User: The target is a bacterial universal stress protein, with this sequence: MEYKKALIIIRNKDYALDGMRSALGLAVENMYSYAHLLDTEIDKLDDNNQDRLEMLRDMEGEVYTNVQSNVDQNGLEFMSIEELGEKLREMDVIVPYGII

The starting design is an 82-residue minibinder: MEEKIREVIRKIYELVKKYGQELEIYVTPREVRAELHLTDEKGEENVYIINAALPEEFTDEQILEILEFILLILKIMLEVNN

Here is the predicted structure of the unmutated complex.
Amino acid sequence: MEYKKALIIIRNKDYALDGMRSALGLAVENMYSYAHLLDTEIDKLDDNNQDRLEMLRDMEGEVYTNVQSNVDQNGLEFMSIEELGEKLREMDVIVPYGII
Amino acid sequence: MEEKIREVIRKIYELVKKYGQELEIYVTPREVRAELHLTDEKGEENVYIINAALPEEFTDEQILEILEFILLILKIMLEVNN
């Protein structure tokens, strides 16, 4: 059985943690699940959110970003806009997150 | 606000037309969904679902934000790989 792939794109700092949690929720629902923080800097993750990131990675997901401070501060995976375009072409579902 | 929404939809149309691809957009009070059909170099069609849905109704402002976000996603998908 091959799982579907979903990528959640986050452009609003206020919804970043909730968007990352939603990616973990999709992974629990048998999807390969990813998030990308696009041009959006976040603060240092607290212990609970660090645990959620580790859980997502244990389920073969990832949180990407094109903002270097997110990589340096929180150990997120760097992904340029060019690389994001290629990744999006591998997805089944794309979710623009944080509109509300 | 209605004029801003029309303008974003026009920009989406021009982008999809420029790259010779197919896009269907469904807008309801609780859902904005785009179905992008891309034909690769081998002639194979791939379908991509871009979806935002909420349990409550979107305002016009929120619909505009979703459409602008979809436009950005389409630019990233189409212009980066061309």

Where is the site?

Model: It spans the target's helix from I81 to R89, strand residues I9 and V93 to P96, and nearby loop residues including R11, D92, I99 and I100. The binder's third strand pairs with target D92 and I94, while its second helix covers a largely hydrophobic surface alongside. All structures and all verdicts on binding here come from computation, not measurement.

User: What do F69Y and V80K, both in the binder's second helix, do?

Model: They underperform the starting design in silico. Y69 keeps the phenylalanine's contacts and adds hydrogen bonds to the backbone of target I9, R11 and Y97, while K80 gains target I81. However, binder F58 loses target I100 and binder I73 loses target P96, which may offset those gains.

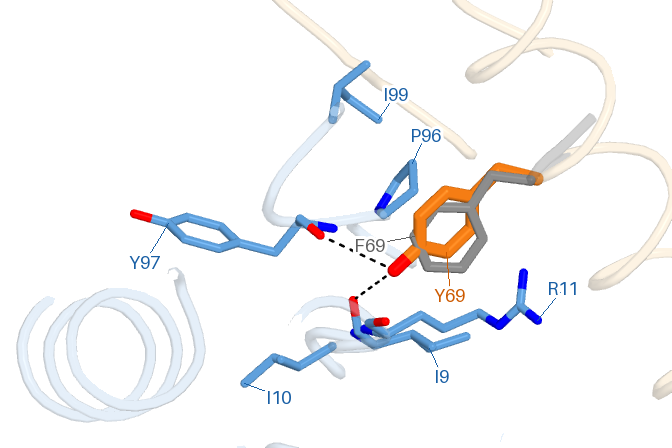
F69Y near target I9, R11 and Y97, with the old side chain gray, the new one orange and target residues blue. Each close-up shows one of several predicted models, with close polar atoms joined by dashes; some don't hold up in repeat predictions, and the text doesn't count them.

User: What about F69W with M77W, on the same helix?

Model: This trial scores far below the starting design, with no reliable binding arrangement predicted. F69 normally rests on target I9, R11, P96 and I99, and M77 on target L88 and I94. Two bulky indole rings may simply not fit.

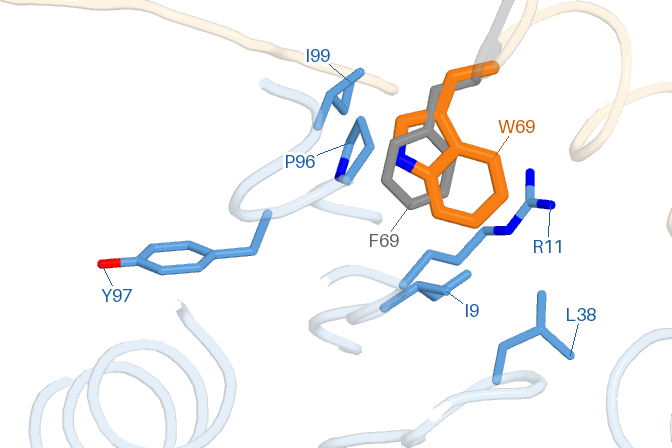
F69W beside target I9, R11, P96 and I99.

User: And F69Q with I76T?

Model: These replacements are expected to hurt. Of the phenylalanine's partners, Q69 retains only target P96. T76 holds target L84 and L88 but lets go of I81. Smaller, more polar side chains probably cover this surface less well.

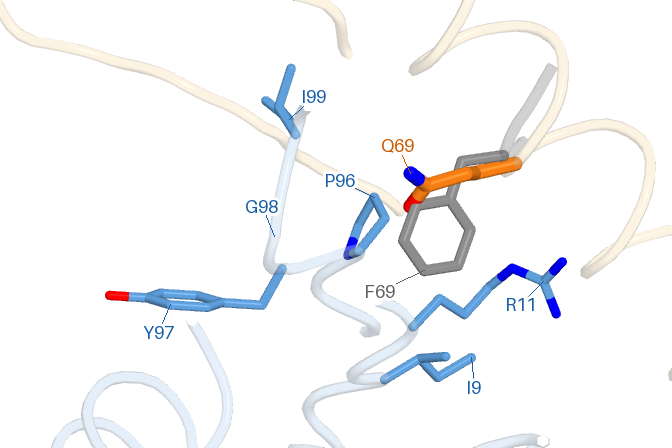
F69Q with target I9, R11, P96 and I99.

User: How does I49W, in the third strand, fare with I76Q?

Model: It comes out far behind in the prediction, and the binder cannot be placed with confidence. I49 ordinarily pairs through its backbone with target D92 and I94, and I76 nestles against target I81, L84 and L88. Tryptophan might disturb the strand, or glutamine might be too polar for that patch.

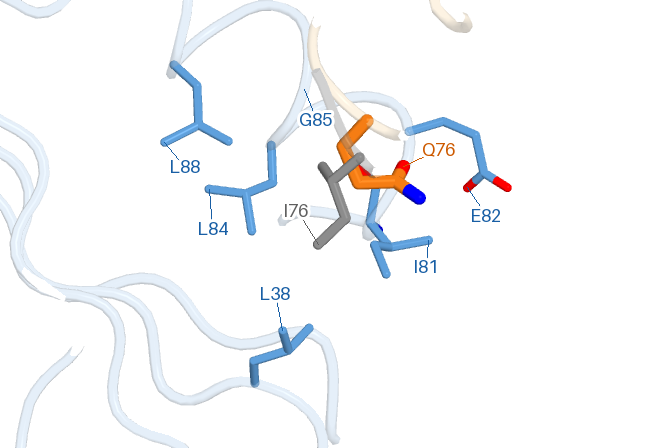
I76Q among target I81, L84 and L88.

User: Suppose the helix takes F69K and L72A.

Model: That underperforms badly in silico, leaving no trustworthy model of the complex. Both original side chains touch target R11. Lysine would bring like charges together, and alanine would remove most of the leucine's contact surface.

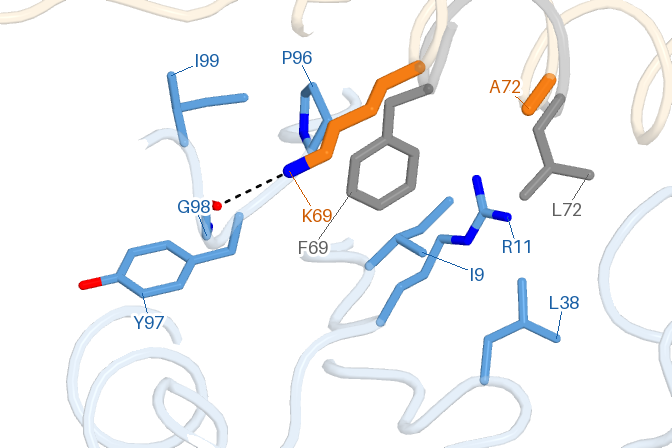
F69K and L72A near target I9, R11 and P96.

User: What if loop replacements L54E and P55N accompany F69M?

Model: The prediction is about level, so the starting sequence remains the working design. Flexible, nonpolar M69 preserves contact with target I9, R11 and P96, though not I99. E54 gives up the leucine's contact with target I100, apparently at little net cost, and position 55 has no steady partner either way.

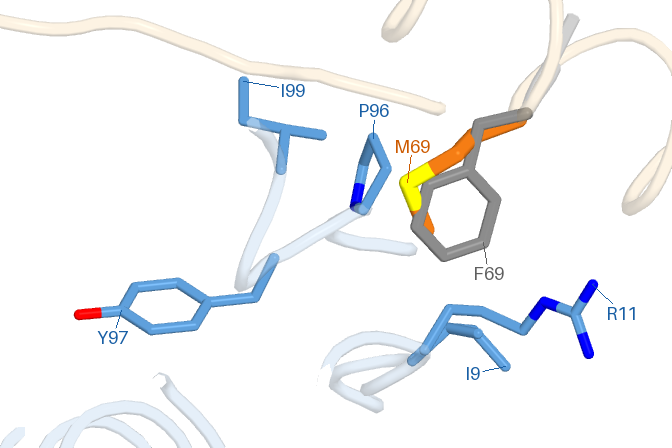
F69M alongside target I9, R11 and P96.

User: How about I76N and L78E in the helix?

Model: They score far below the working design, and no dependable docking emerges. Asparagine would put an amide against hydrophobic target I81, L84 and L88. L78 only grazes target R89, so any harm from glutamate might involve the binder's own fold.

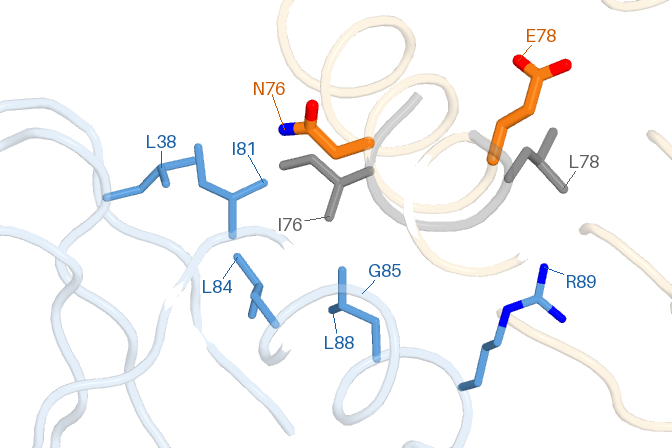
I76N and L78E overlaid on the earlier design's pose, near target I81, L84, L88 and R89.

User: What happens with I73M and I76Y, a helical turn apart?

Model: The pair comes out behind in the prediction. M73 trades target P96 for L88, and Y76 adds target L38 to the isoleucine's partners. Meanwhile binder I50 loses target P96 and binder M77 loses target I94, suggesting that the added bulk shifts neighboring packing.

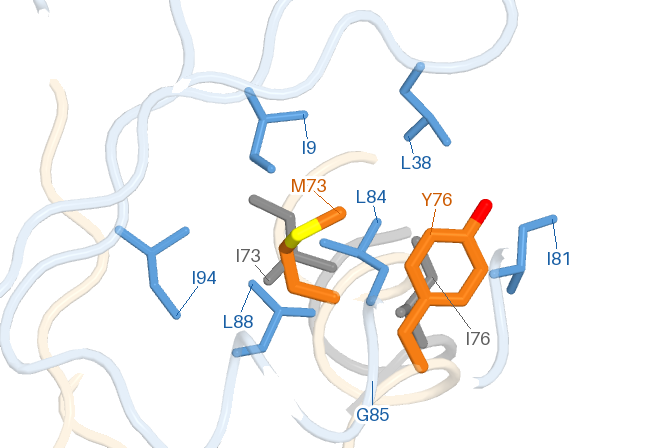
I73M and I76Y with target I9, L38, L88 and I94.

User: And F69Y with N81Q, just beyond the helix?

Model: This combination is expected to hurt. Y69 again hydrogen-bonds to the backbone of target I9, R11 and Y97, and Q81 leans on target R89, which asparagine only brushed. Binder F58 again loses target I100. Extra hydrogen bonds do not guarantee a better prediction.

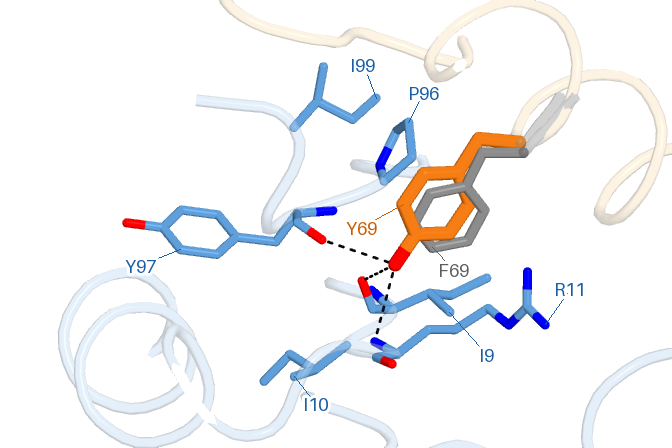
F69Y next to target I9, R11 and Y97.

User: What of N51V in the strand, with V80Y and N81G at the helix end?

Model: Together they outperform the working design in silico and are carried forward. V51 keeps the backbone pairing with target I94, and valine generally suits strands. Y80 spreads over target I81 and E82, where valine reached only E82. G81, like asparagine, scarcely meets the target. No single replacement can be credited.

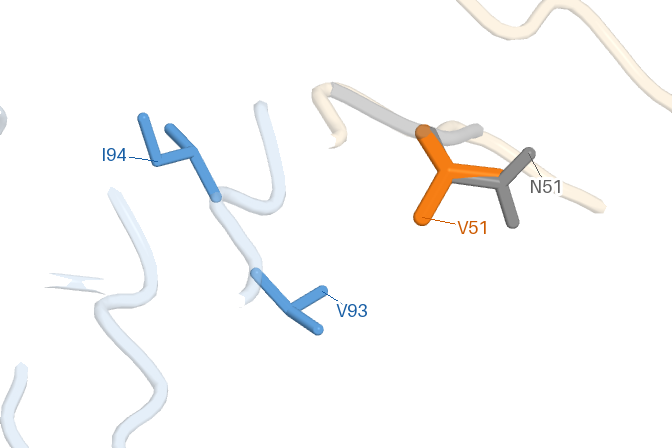
N51V beside target V93 and I94.

User: How does that design take I50F in the strand, with L54Q and M77G?

Model: It scores below the working design. F50 loses the isoleucine's packing against target I94 and P96, and G77 gives up the methionine's hold on target L88, R89 and I94. Backbone pairing with I94 moves from binder I49 and V51 to F50, suggesting a slipped strand. Position 54 has no steady target contact before or after.

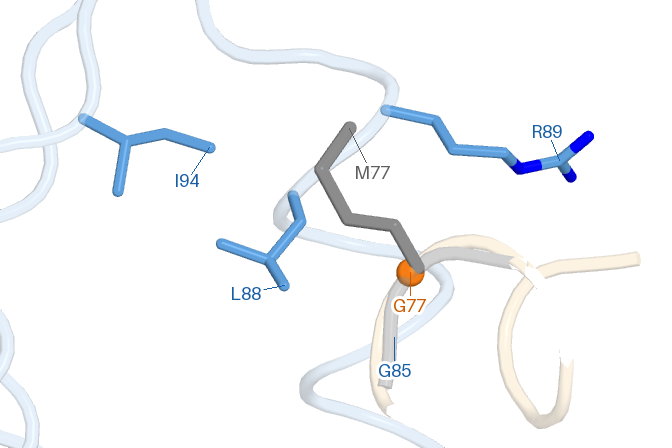
M77G facing target L88, R89 and I94.

User: What about V51M, F69Q and L72Q?

Model: The trial underperforms in silico. M51 preserves the backbone pairing, but Q69 loses target I9 and R11, touching only P96 and I99. Q72 exchanges leucine's packing on target R11 for a hydrogen bond, which may not repay the lost nonpolar contact.

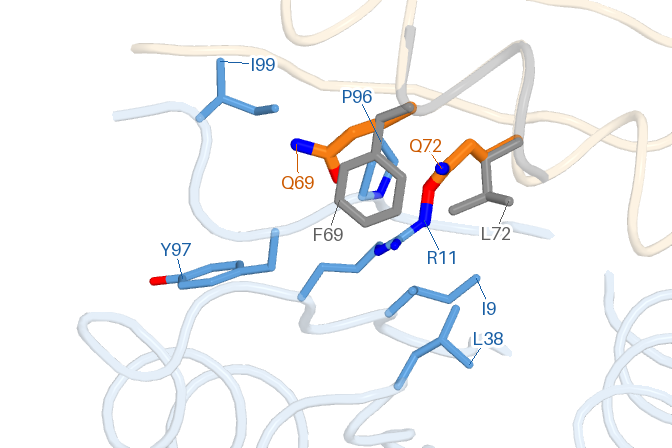
F69Q and L72Q around target R11, P96 and I99.

User: And P55N with F69D?

Model: Predicted binding is essentially unchanged, and the working design stays. D69 loses target I9 but keeps P96 and forms a salt bridge with R11, plausibly compensating for the missing ring. N55, like proline, has no lasting target contact.

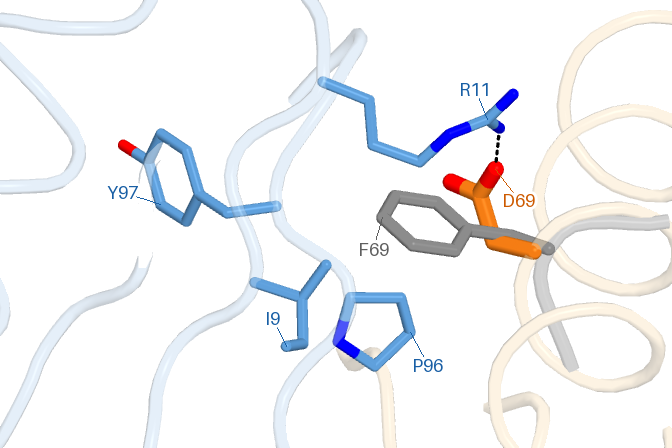
F69D near target I9, R11 and P96.

User: What do I50D, F69Y and Y80R do together?

Model: They come out behind in the prediction. R80 forms a salt bridge with target E82, and Y69 hydrogen-bonds to the backbone of target I9. But D50 abandons the packing on target I94 and P96, and pairing with target D92 passes from binder I49 to Y48. A charge on that hydrophobic surface may push the strand out of register.

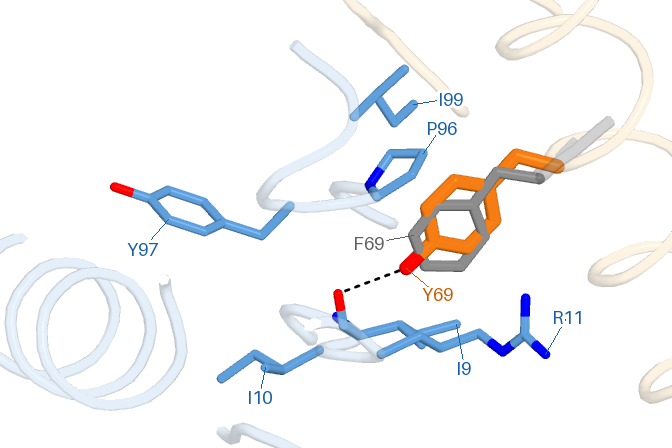
F69Y with target I9, R11, P96 and I99.

User: How do E65S and F69S fare, both in the helix?

Model: They score above the working design and are kept. S69 replaces the ring's packing on target I9, R11 and P96 with a hydrogen bond to R11. S65 touches target I99, whereas glutamate engaged I100. Binder I73 gains target L88, so smaller side chains may let the helix settle differently, though neither replacement is tested alone.

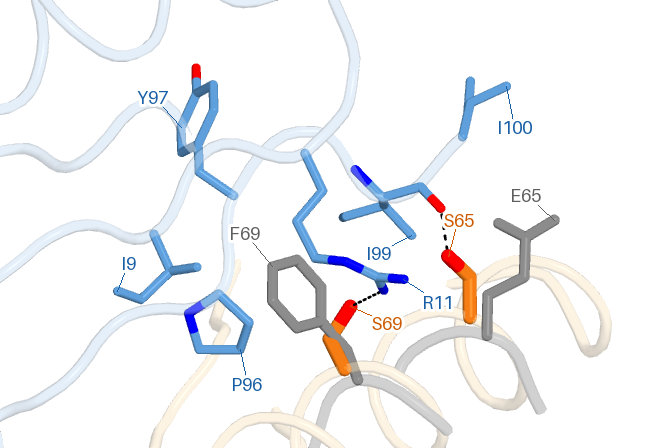
E65S and F69S near target R11, I99 and I100.

User: What about I49T, M77D and Y80W?

Model: These are expected to hurt. T49 maintains the strand pairing. D77 makes a salt bridge with target R89 but sheds the methionine's contacts with L88 and I94, and W80 keeps target I81 while losing E82. Binder I50 also loses target I94. An ion pair seems a poor substitute for that packing.

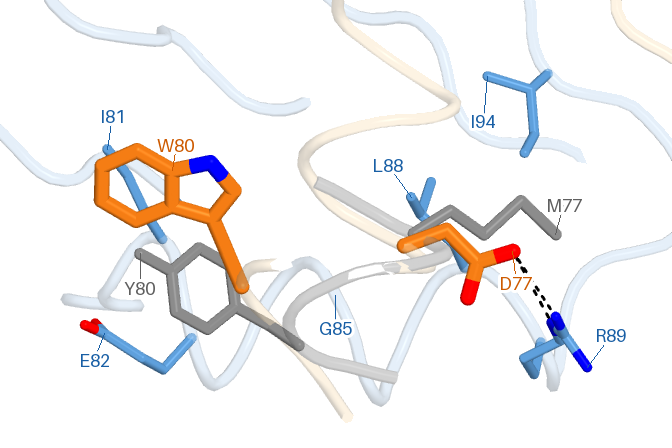
M77D and Y80W with target I81, E82, L88 and R89.

User: And V47K in the strand, with F58Y in a loop?

Model: They come out ahead in the prediction and join the working design. Neither residue at 47 steadily contacts the target, Y58 only skims target I99 where phenylalanine packed against it, and binder S65 loses I99 too. The contacts do not explain the gain.

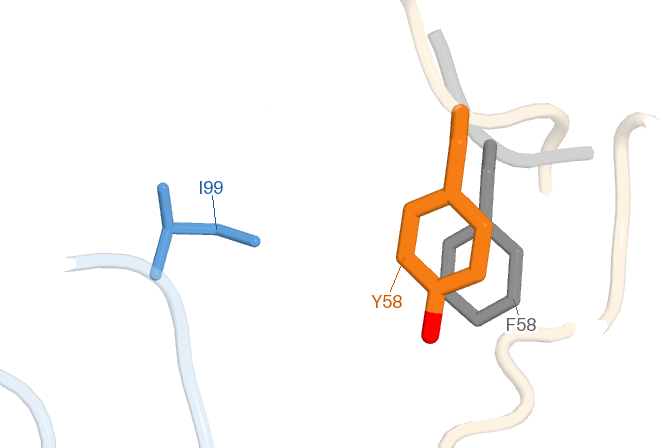
F58Y beside target I99.

User: What happens with L38I in the binder's second strand, plus loop replacements E41K and P55D?

Model: They underperform by a wide margin in silico. I38 touches target R89 just as leucine does, and positions 41 and 55 remain without steady partners. Yet binder I49 loses its pairing with target D92, I73 loses target L88, and M77 stops packing against target R89. The effect looks indirect, and its source is unclear.

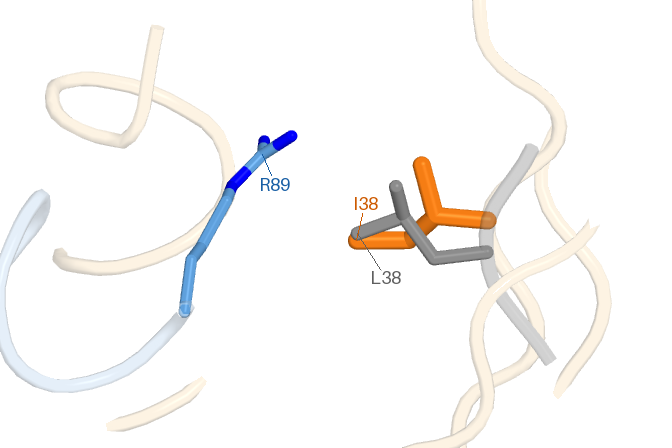
L38I next to target R89.

User: How about S65E, M77L and Y80V along the helix?

Model: The result scores far below the working design. E65 rests against target I99 and I100 but lacks the hydrogen bond that serine now makes to the I100 backbone. L77 no longer reaches target I94, and V80 drops target I81. Binder K47 takes over target R89 from Y48, while I49 loses target D92. Shorter side chains at 77 and 80 may loosen the interface.

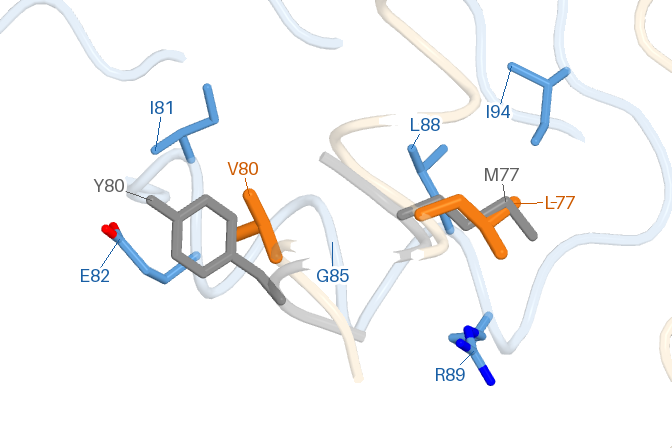
M77L and Y80V near target I81, E82, L88 and I94.

User: Which design is best overall?

Model: The one carrying V47K, N51V, F58Y, E65S, F69S, V80Y and N81G. It far outperforms the start in silico, and its interface is modelled with confidence.

Its sequence is: MEEKIREVIRKIYELVKKYGQELEIYVTPREVRAELHLTDEKGEENKYIIVAALPEEYTDEQILSILESILLILKIMLEYGN

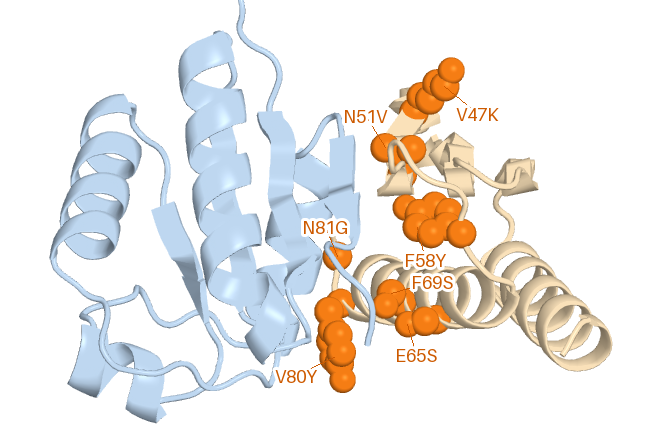
The final complex, with the target pale blue, the binder pale orange and side chains that differ from the start as orange spheres.

User: What does this target want from a binder?

Model: The predictions favor an edge strand whose positions 49 and 51 pair with the backbone of target D92 and I94, with Y48 engaging target R89 and I50 covering target I94 and P96. Beside it, they favor medium-sized hydrophobic helix residues: I73 on target I9, L88, I94 and P96, I76 on target I81, L84 and L88, and M77 reaching from target L88 to I94. Tyrosine at 80 spans target I81 and E82, and L72 supports target R11.

Binder position 69 is more flexible: methionine and aspartate appear tolerated, and the best design uses serines at 69 and 65 to hydrogen-bond with target R11 and the I100 backbone.

The predictions disfavor variants with tyrosine, tryptophan, glutamine or lysine at 69, polar or bulky residues at 76, and replacements of I50 or M77. Since replacements come in groups, these position-by-position preferences are inferences. The recurring warning is against gaining a hydrogen bond or salt bridge at the expense of strand pairing or the hydrophobic core of the interface.